Scientist: Before we discuss any substitutions, what are the two chains? I'd like the target first, then the binder.

Colleague: The target is a polyhydroxyalkanoic acid system protein from Gammaproteobacteria, and the stretch used may be only one domain of it. Target sequence: MATINIARSHQLPLDEIKQQAEQLAQNLIRRIGGKYRWQGDTVHYTYSGVKARIDCGEGDILIDIKLNFLASVFRGTIEEEVRETLDKHLA
The binder is a nanobody of 120 residues, numbered straight along the chain rather than by an antibody scheme. Starting binder sequence: QVQLVETGGGLVQAGGSLRLSCAASGNIYNFFRLGWFRQAPGKQRELVAAIRDDGIFMYADSVKGRFTISRDNTKGSVYLQMNSLKPEDTAVYYCAARGRIYTPNHRYYWGRGTQVTVSS

This is the structural model for those sequences.
Amino acid sequence: MATINIARSHQLPLDEIKQQAEQLAQNLIRRIGGKYRWQGDTVHYTYSGVKARIDCGEGDILIDIKLNFLASVFRGTIEEEVRETLDKHLA
Amino acid sequence: QVQLVETGGGLVQAGGSLRLSCAASGNIYNFFRLGWFRQAPGKQRELVAAIRDDGIFMYADSVKGRFTISRDNTKGSVYLQMNSLKPEDTAVYYCAARGRIYTPNHRYYWGRGTQVTVSS
Repeated sequence: MATINIARSHQLPLDEIKQQAEQLAQNLIRRIGGKYRWQGDTVHYTYSGVKARIDCGEGDILIDIKLNFLASVFRGTIEEEVRETLDKHLA
Repeated sequence: QVQLVETGGGLVQAGGSLRLSCAASGNIYNFFRLGWFRQAPGKQRELVAAIRDDGIFMYADSVKGRFTISRDNTKGSVYLQMNSLKPEDTAVYYCAARGRIYTPNHRYYWGRGTQVTVSS
């Protein structure tokens, strides 16, 4: 029962921030597996014990990740991966 | 139409506190998100804090642990409690609401802003 909440500002057009959100989901899939789907401007990522919601907005991107008890041992690694991805692609 | 009016800004010494209020009118009950942005002179507007429609509170890293966003459902008001203020928090603070109802477009309604100045 761990939660990662990350909010970032950006200056990208909506279509470009959506590309970054999709890249983040693909990075998570590459590292730990799972799948994602779009719902409007939100990416929903799921994998065993992990649920993430990535909301793309005008001027921001909001990410929350919920980890069940078993997945919570990876909280630090997941949070660092997400932050590194955002830092690399967002100024 | 939605109108947002911020109050509570002012001049405060570093380490001090301020509480911002945002009074909302119009049909705000259908918002996806309510929040605060800020803009310092010569800088781009940045997110400070948001309340999402599912009740999740989100904060920029620079304000985590110091700022608290809250909401009064009976008054339709949004608040930002700002503690341990630093000179870099100096900015115009804007209340923002994003429409929720089945719109694929991101659209913010913006207040006029309230100045916060933190002296060293």

Scientist: What does the site look like?

Colleague: It is mostly strand surface, with mixed chemistry. The target offers acids (Asp55, Glu58, Asp60, Asp64), bases (Arg8, Arg53, Arg83) and a greasy patch around Leu62 and Ile63. In the starting model, binder Arg33 pairs with target Asp60, binder Arg52 with Asp55 and Asp64, and binder Asp54 with Arg53. Binder Met58, in CDR2, sits on Asn5, Leu62 and Ile63, while binder Tyr108, in CDR3, rests on Glu58. All of this is modelled: the structures are computed, and so is every verdict on whether a substitution helps, hurts or changes nothing.

Scientist: Round one is H106P, in CDR3. Does it weaken the interaction between the binder and the target?

Colleague: No, the interaction is predicted to tighten, by a plain margin, so Pro106 is carried forward. His106 only grazes target Leu14 and Asp41, and Pro106 has no lasting contact at all. Binder Asp61 also loses its salt bridge with target Arg8. The contacts don't explain the gain. A stiffer loop is one possible reason, since proline restricts the backbone, but that is an inference.

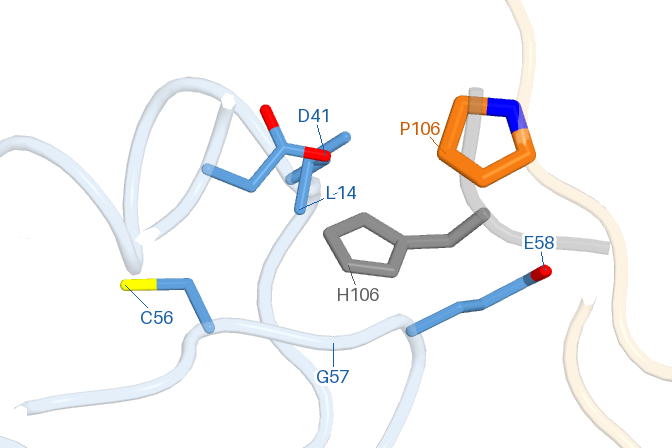
Close-up of H106P, with the old side chain in gray, the new one in orange and target residues Leu14, Asp41, Cys56, Gly57 and Glu58 in blue. Dashes in these pictures mark polar contacts in a single prediction; the text counts only contacts that most of the models share.

Scientist: Round two pairs M58F in CDR2 with R98K in CDR3. Is the pair expected to be affinity-enhancing or affinity-reducing?

Colleague: Expected to be enhancing, and by a large margin; both substitutions join the running best. Met58 packs on target Leu62, Ile63 and Asp64, and Phe58 keeps those while adding Asn5 and Ala7. Lys98 holds on to Arg98's salt bridge with Asp41 and its side-chain hydrogen bond to the backbone of Cys56, and adds a salt bridge with Asp55. A broad aromatic ring probably suits the greasy patch, but the two changes arrive together, so neither can claim the gain.

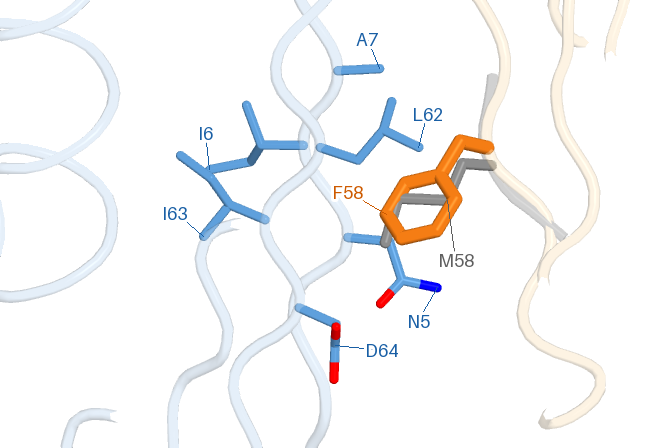
Close-up of M58F, with target residues Asn5, Ile6, Ala7, Leu62, Ile63 and Asp64.

Scientist: Round three combines F58R and P106R. What happens to binding?

Colleague: Binding is predicted to decrease, and by a lot, so the running best keeps Phe58 and Pro106. The model doesn't settle on a trustworthy arrangement for this version, so the new contacts can't be read. What is at stake is clearer: Phe58 covers Asn5, Ala7, Leu62, Ile63 and Asp64, while Pro106 touches nothing steadily. A charged side chain probably sits poorly against Leu62 and Ile63, though the second arginine may share the blame.

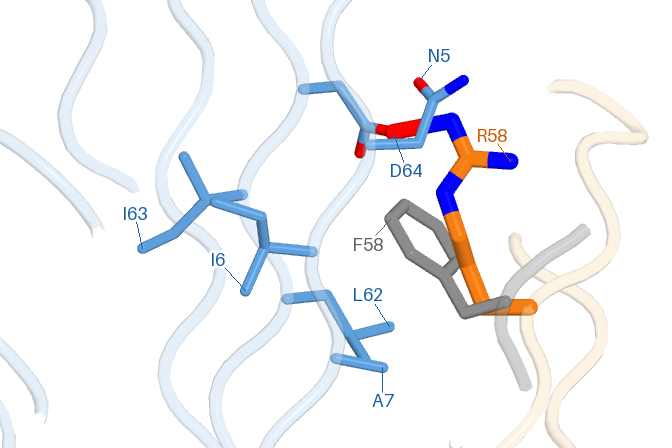
Close-up of F58R, with target residues Asn5, Ile6, Ala7, Leu62, Ile63 and Asp64.

Scientist: Round four is F58Y/Y108N. Is it true that this would leave binding to the target unaffected?

Colleague: Yes, essentially unaffected in the predictions, and the running best stays as it is. Tyr58 gives up Ala7 but still covers Asn5, Leu62, Ile63 and Asp64, and gains a hydrogen bond to Asp64. Tyr108 packs on Gly57 and Glu58; Asn108 instead makes hydrogen bonds with Glu58, and binder Trp110 now packs on that residue too. The new polar contacts may offset the lost packing, but the pair can't show what each change does alone.

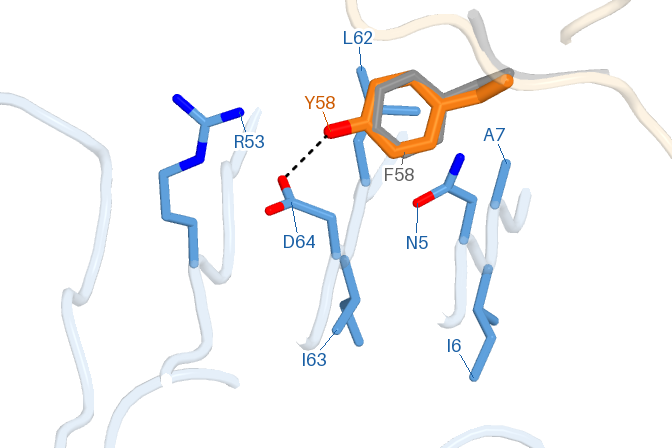
Close-up of F58Y in the F58Y/Y108N pair, with target residues Asn5, Ile6, Ala7, Arg53, Leu62, Ile63 and Asp64.

Scientist: Round five is R33Y in CDR1 with Y108F in CDR3. Will the pair let the binder engage the target more strongly?

Colleague: No, far less strongly, according to the predictions, and neither is kept. Arg33 makes salt bridges with target Asp55 and Asp60 and packs on Leu62. Tyr33 keeps Leu62 and a hydrogen bond to Asp60, but has no charge to pair with either acid. Phe108 still packs on Glu58 and loses Gly57. Those losses look modest beside so large a drop, so the contacts don't fully explain it.

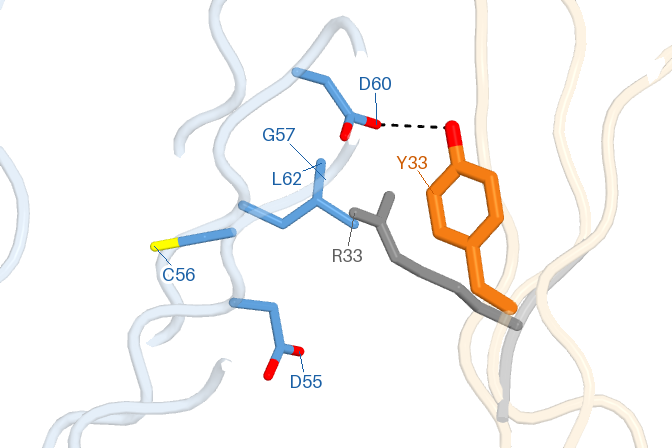
Close-up of R33Y, with target residues Asp55, Cys56, Gly57, Asp60 and Leu62.

Scientist: Round six stays in CDR2 with I56R/F58Q. Does it weaken the interaction?

Colleague: Yes, it is predicted to weaken it severely, so Ile56 and Phe58 remain. Again there is no reliable model of the new interface. Ile56 packs on target Asp64, and Phe58 spans the patch from Asn5 to Asp64. Glutamine is polar and has no ring, so it probably covers Leu62 and Ile63 less well, but Arg56 could be contributing to the damage.

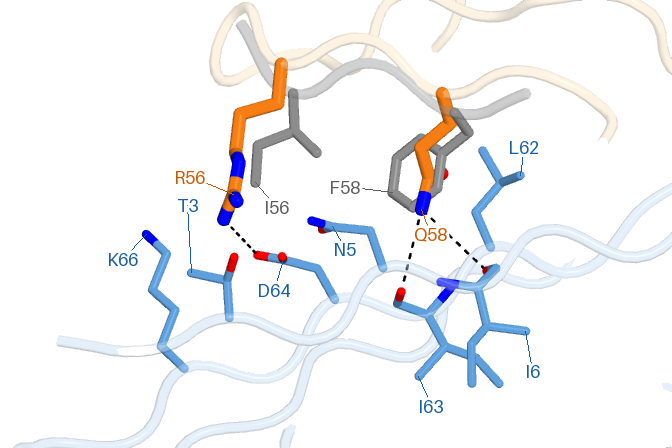
Close-up of I56R/F58Q, with target residues Thr3, Asn5, Ile6, Leu62, Ile63, Asp64 and Lys66.

Scientist: Round seven is F57K in CDR2 with R100L in CDR3. Affinity-enhancing or affinity-reducing?

Colleague: Expected to be enhancing, by a plain margin, and both are carried forward. The contacts give no reason. Residue 57 only brushes target Asn5, as phenylalanine or as lysine, and residue 100 has no lasting contact in either form. At position 57, swapping an exposed greasy ring for a charged chain may simply suit the surroundings better, but that is a guess.

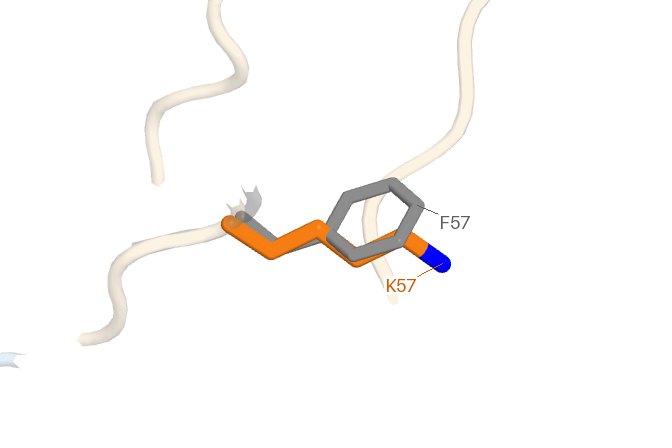
Close-up of F57K, with no target residue near enough to be drawn.

Scientist: Round eight is a single substitution, K98N. What happens to binding?

Colleague: Binding is predicted to drop, plainly, so Lys98 stays. Lys98 bridges target Asp41 and Asp55, and its side chain hydrogen-bonds to the backbone of Cys56. Asn98 keeps none of that, and binder Arg33 also loses its salt bridge with Asp55. The likely reason is simple: asparagine is shorter and carries no positive charge to offer those acids.

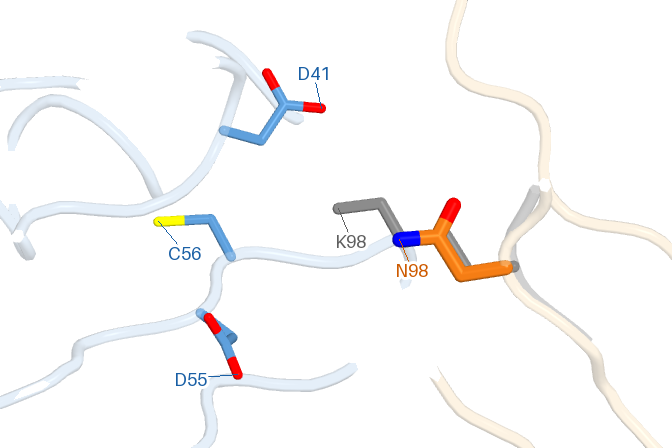
Close-up of K98N, with target residues Asp41, Asp55 and Cys56.

Scientist: Round nine tries F58Y by itself. Would it leave binding unaffected?

Colleague: No, binding is predicted to drop, by a plain margin, and Phe58 stays. Tyr58 still packs on target Asn5, Ala7 and Leu62 and gains a hydrogen bond to Asp64, but it no longer packs on Ile63. In round four, where tyrosine came with Y108N in an earlier background, the Ile63 contact survived and the result was level. One hydrogen bond probably doesn't repay the lost greasy contact here.

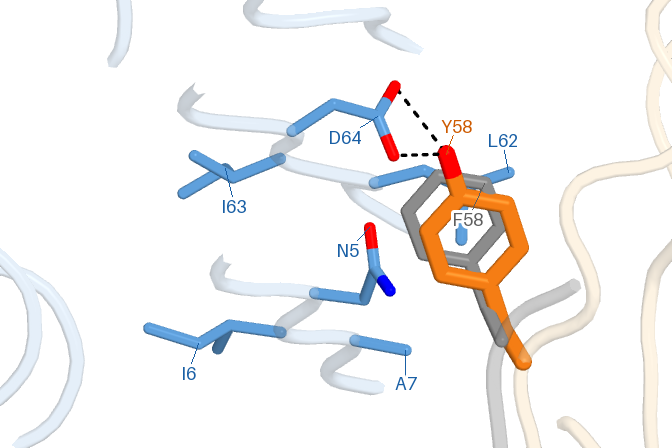
Close-up of F58Y on its own, with target residues Asn5, Ile6, Ala7, Leu62, Ile63 and Asp64.

Scientist: Round ten is F32S/L34M, both in CDR1. Will the binder engage the target more strongly?

Colleague: Yes, more strongly, by a plain predicted margin, and both enter the running best. On paper the interface shrinks. Phe32 packs on target Asp55 and Ser32 touches nothing steadily; residue 34 makes no lasting contact before or after. Two salt bridges also vanish, binder Arg52 with Asp64 and binder Lys98 with Asp41. The contacts don't explain the improvement, and the pair can't be split.

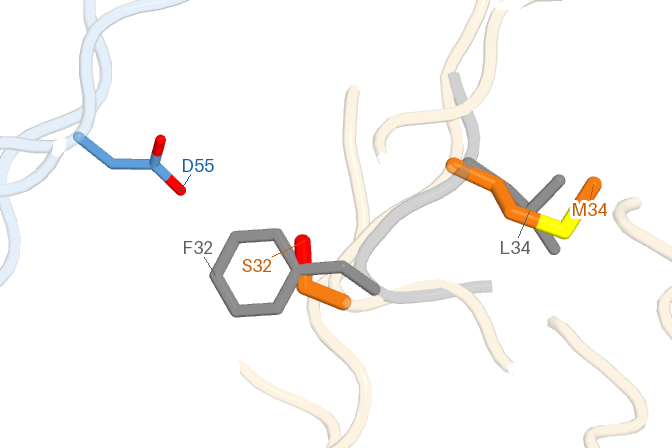
Close-up of F32S/L34M, with target residue Asp55.

Scientist: Round eleven puts two tryptophans in CDR2: D54W/I56W. Does that weaken the interaction?

Colleague: Yes, it is predicted to weaken it greatly, and neither is kept. Asp54 forms a salt bridge with target Arg53, while Trp54 only grazes its neighbors. Trp56 trades Ile56's contact with Asp64 for packing on Asn5, Ile6 and Ala7. Binder Leu47 and Ala50 lose their packing on Asp60 and Leu62. A neutral ring can't replace the acid's charge pairing with Arg53, which probably accounts for part of the loss.

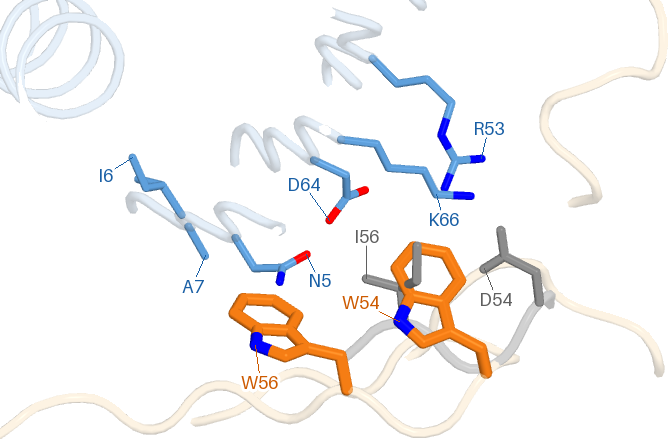
Close-up of D54W/I56W, with target residues Asn5, Ile6, Ala7, Arg53, Asp64 and Lys66.

Scientist: Round twelve is I56L/Y108W. Enhancing or reducing?

Colleague: Expected to be reducing, plainly, so the running best holds. Leu56 keeps Asp64 and adds Asn5. Trp108 still packs on Gly57 and Glu58, but loses the side-chain hydrogen bond that Tyr108 makes to the backbone of Cys56. Elsewhere, binder Arg33 loses Asp55 and binder Asp54 loses its bridge to Arg53. The larger ring at 108 may disturb its surroundings, though the leucine isn't ruled out.

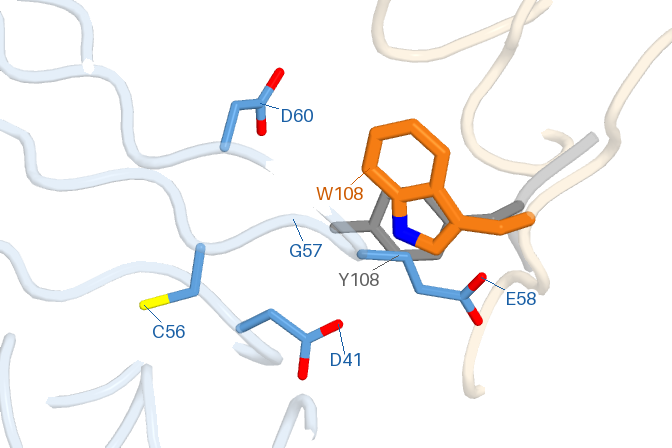
Close-up of Y108W in the I56L/Y108W pair, with target residues Asp41, Cys56, Gly57, Glu58 and Asp60.

Scientist: Round thirteen is K57R. What happens to binding?

Colleague: Binding is predicted to stay put, and Lys57 remains. Lysine's backbone hydrogen-bonds to target Asn5, whereas arginine barely reaches that residue. Both side chains are positively charged and neither has a strong partner, which probably explains why so little changes.

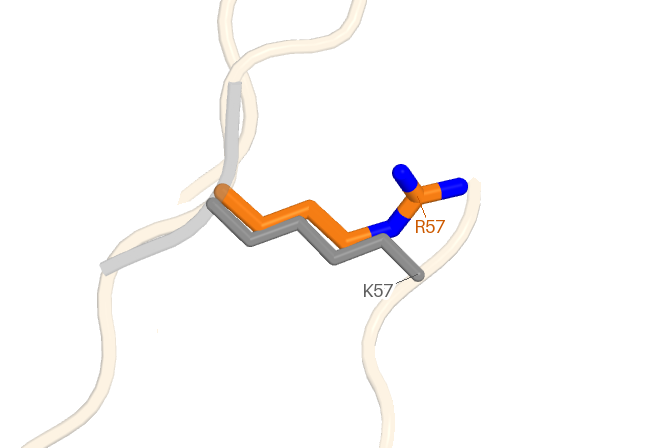
Close-up of K57R, with no target residue near enough to be drawn.

Scientist: Round fourteen is R33M alone. Would it leave binding unaffected?

Colleague: Yes, essentially unaffected in the predictions, so Arg33 stays by default. That is notable, because Arg33 has salt bridges with target Asp55 and Asp60 and packs on Leu62, while Met33 only skims Asp60 and Leu62. Binder Arg52 picks up a salt bridge with Asp64, which may compensate, although binder Asp54 loses its bridge to Arg53.

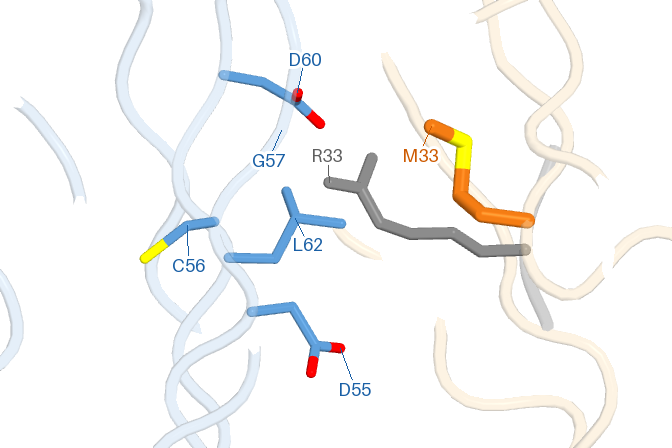
Close-up of R33M, with target residues Asp55, Cys56, Gly57, Asp60 and Leu62.

Scientist: Round fifteen is F58Y/P106G. Does the binder engage more strongly?

Colleague: No, much less strongly, the predictions say, and both are dropped. Tyr58 again gains a hydrogen bond to target Asp64 but loses packing on Ile6 and Ile63. Gly106 makes a backbone hydrogen bond to Asp41, where Pro106 has only a slight touch. The fall is larger than for F58Y alone in round nine, so the glycine may add harm, perhaps through a looser loop, though the backgrounds differ.

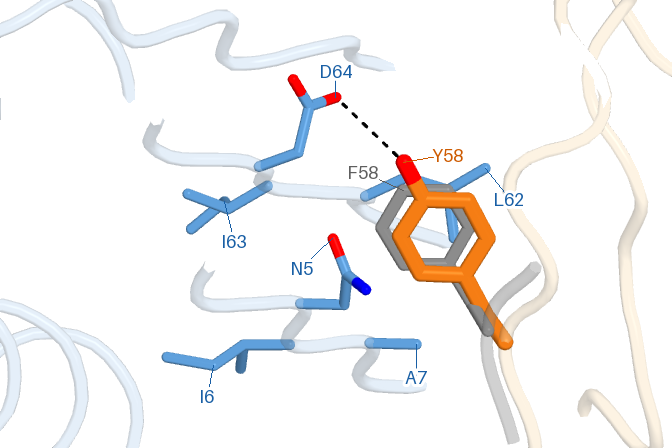
Close-up of F58Y in the F58Y/P106G pair, with target residues Asn5, Ile6, Ala7, Leu62, Ile63 and Asp64.

Scientist: Round sixteen is R33Q/Y108S. Does it weaken the interaction?

Colleague: Yes, it is predicted to weaken it, plainly, and the running best is unchanged. Gln33 keeps a hydrogen bond to target Asp60 and packing on Leu62, but loses Asp55. Ser108 packs only on Glu58, giving up Gly57 and the bond to the backbone of Cys56. Serine is far smaller than tyrosine, so it probably covers less of this loop, but the pair doesn't separate the two effects.

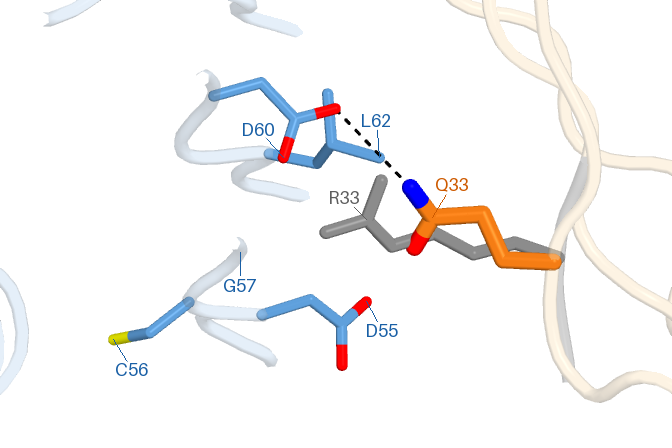
Close-up of R33Q, with target residues Asp55, Cys56, Gly57, Asp60 and Leu62.

Scientist: Round seventeen is R33D. Enhancing or reducing?

Colleague: Expected to be strongly reducing, so Arg33 stays. The modelled binder moves to a different pose, in which Asp33 packs on target Leu70 and the old contacts with Asp55, Asp60 and Leu62 are gone. Placing a negative charge opposite two aspartates probably repels the binder from its original position.

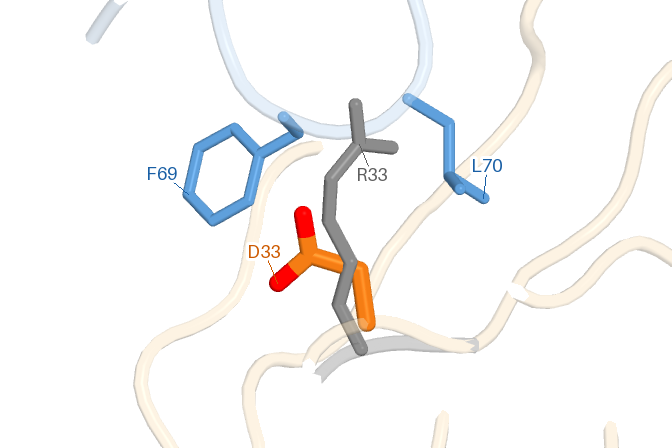
Close-up of R33D, with the old binder laid onto the new pose and target residues Phe69 and Leu70.

Scientist: Round eighteen is R52Y/Y108W. What happens to binding?

Colleague: Binding is predicted to decrease, plainly, and neither is kept. Tyr52 still packs on target Arg53 and adds Leu62, but exchanges Arg52's salt bridge with Asp55 for a hydrogen bond. Trp108 once more lacks the bond to the backbone of Cys56. Losing a positive charge near Asp55 may hurt, yet tryptophan at 108 also features in round twelve's decline, so the cause stays open.

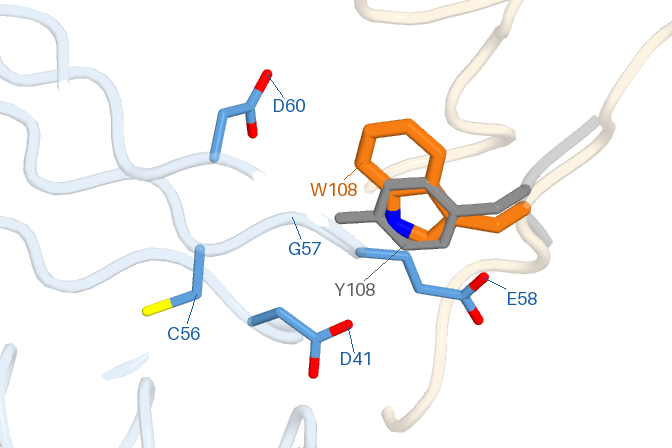
Close-up of Y108W in the R52Y/Y108W pair, with target residues Asp41, Cys56, Gly57, Glu58 and Asp60.

Scientist: Round nineteen is I101V/Y102L in CDR3. Would binding be unaffected?

Colleague: Yes, essentially unaffected, by prediction, and the running best stands. Ile101 packs on target Gln39 and Val101 has no steady contact; residue 102 has none in either form. Valine is only slightly smaller than isoleucine, and this looks like the edge of the interface, so a small effect is plausible.

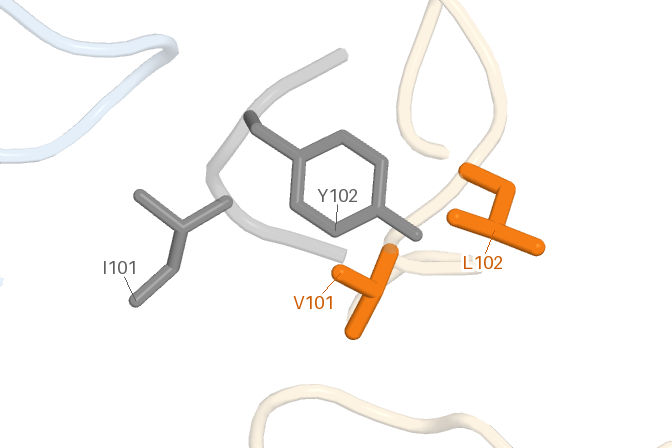
Close-up of I101V/Y102L, with the old binder laid onto the new pose and no target residue near enough to be drawn.

Scientist: So which design finishes as the best?

Colleague: The one from round ten, carrying F32S, L34M, F57K, M58F, R98K, R100L and H106P. It is predicted to bind far better than the start, though whether it really binds is unknown. Final binder sequence: QVQLVETGGGLVQAGGSLRLSCAASGNIYNFSRMGWFRQAPGKQRELVAAIRDDGIKFYADSVKGRFTISRDNTKGSVYLQMNSLKPEDTAVYYCAAKGLIYTPNPRYYWGRGTQVTVSS

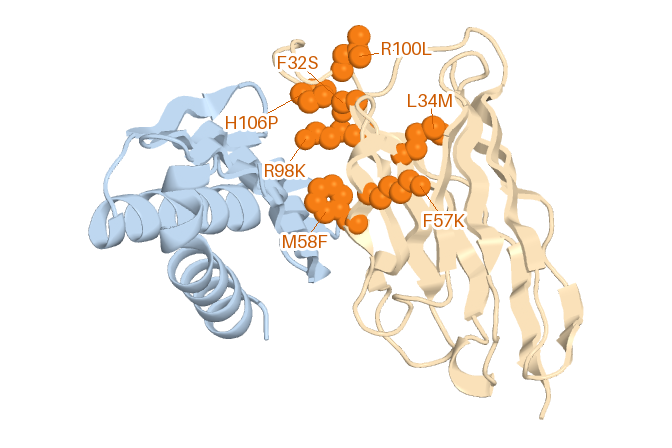
The whole final complex, with the target in pale blue, the binder in pale orange and the side chains that differ from the start as orange spheres.

Scientist: What does this target want from a binder?

Colleague: The predictions favor a large greasy ring at position 58, over Asn5, Ile6, Ala7, Leu62 and Ile63. Phenylalanine does best there; tyrosine ranges from level to worse, and arginine and glutamine appear only in pairs that fail badly. Position 98 favors a positive charge facing Asp55, since asparagine alone costs binding.

At position 33, arginine suits the acids, but methionine does as well, so the charge isn't essential. The thing to avoid is aspartate. Keeping Arg52 near Asp55 and Asp54 against Arg53 looks sensible, though both were changed only within losing pairs. The same doubt covers Ile56 on Asp64.

Tyrosine at 108 seems a good fit for Gly57 and Glu58. No replacement improves on it, but each was tried alongside another change. Proline at 106 is favored over histidine despite having little contact. Finally, the gains at 32 and 34, and at 57 and 100, are a reminder that a better prediction doesn't always come with more contacts.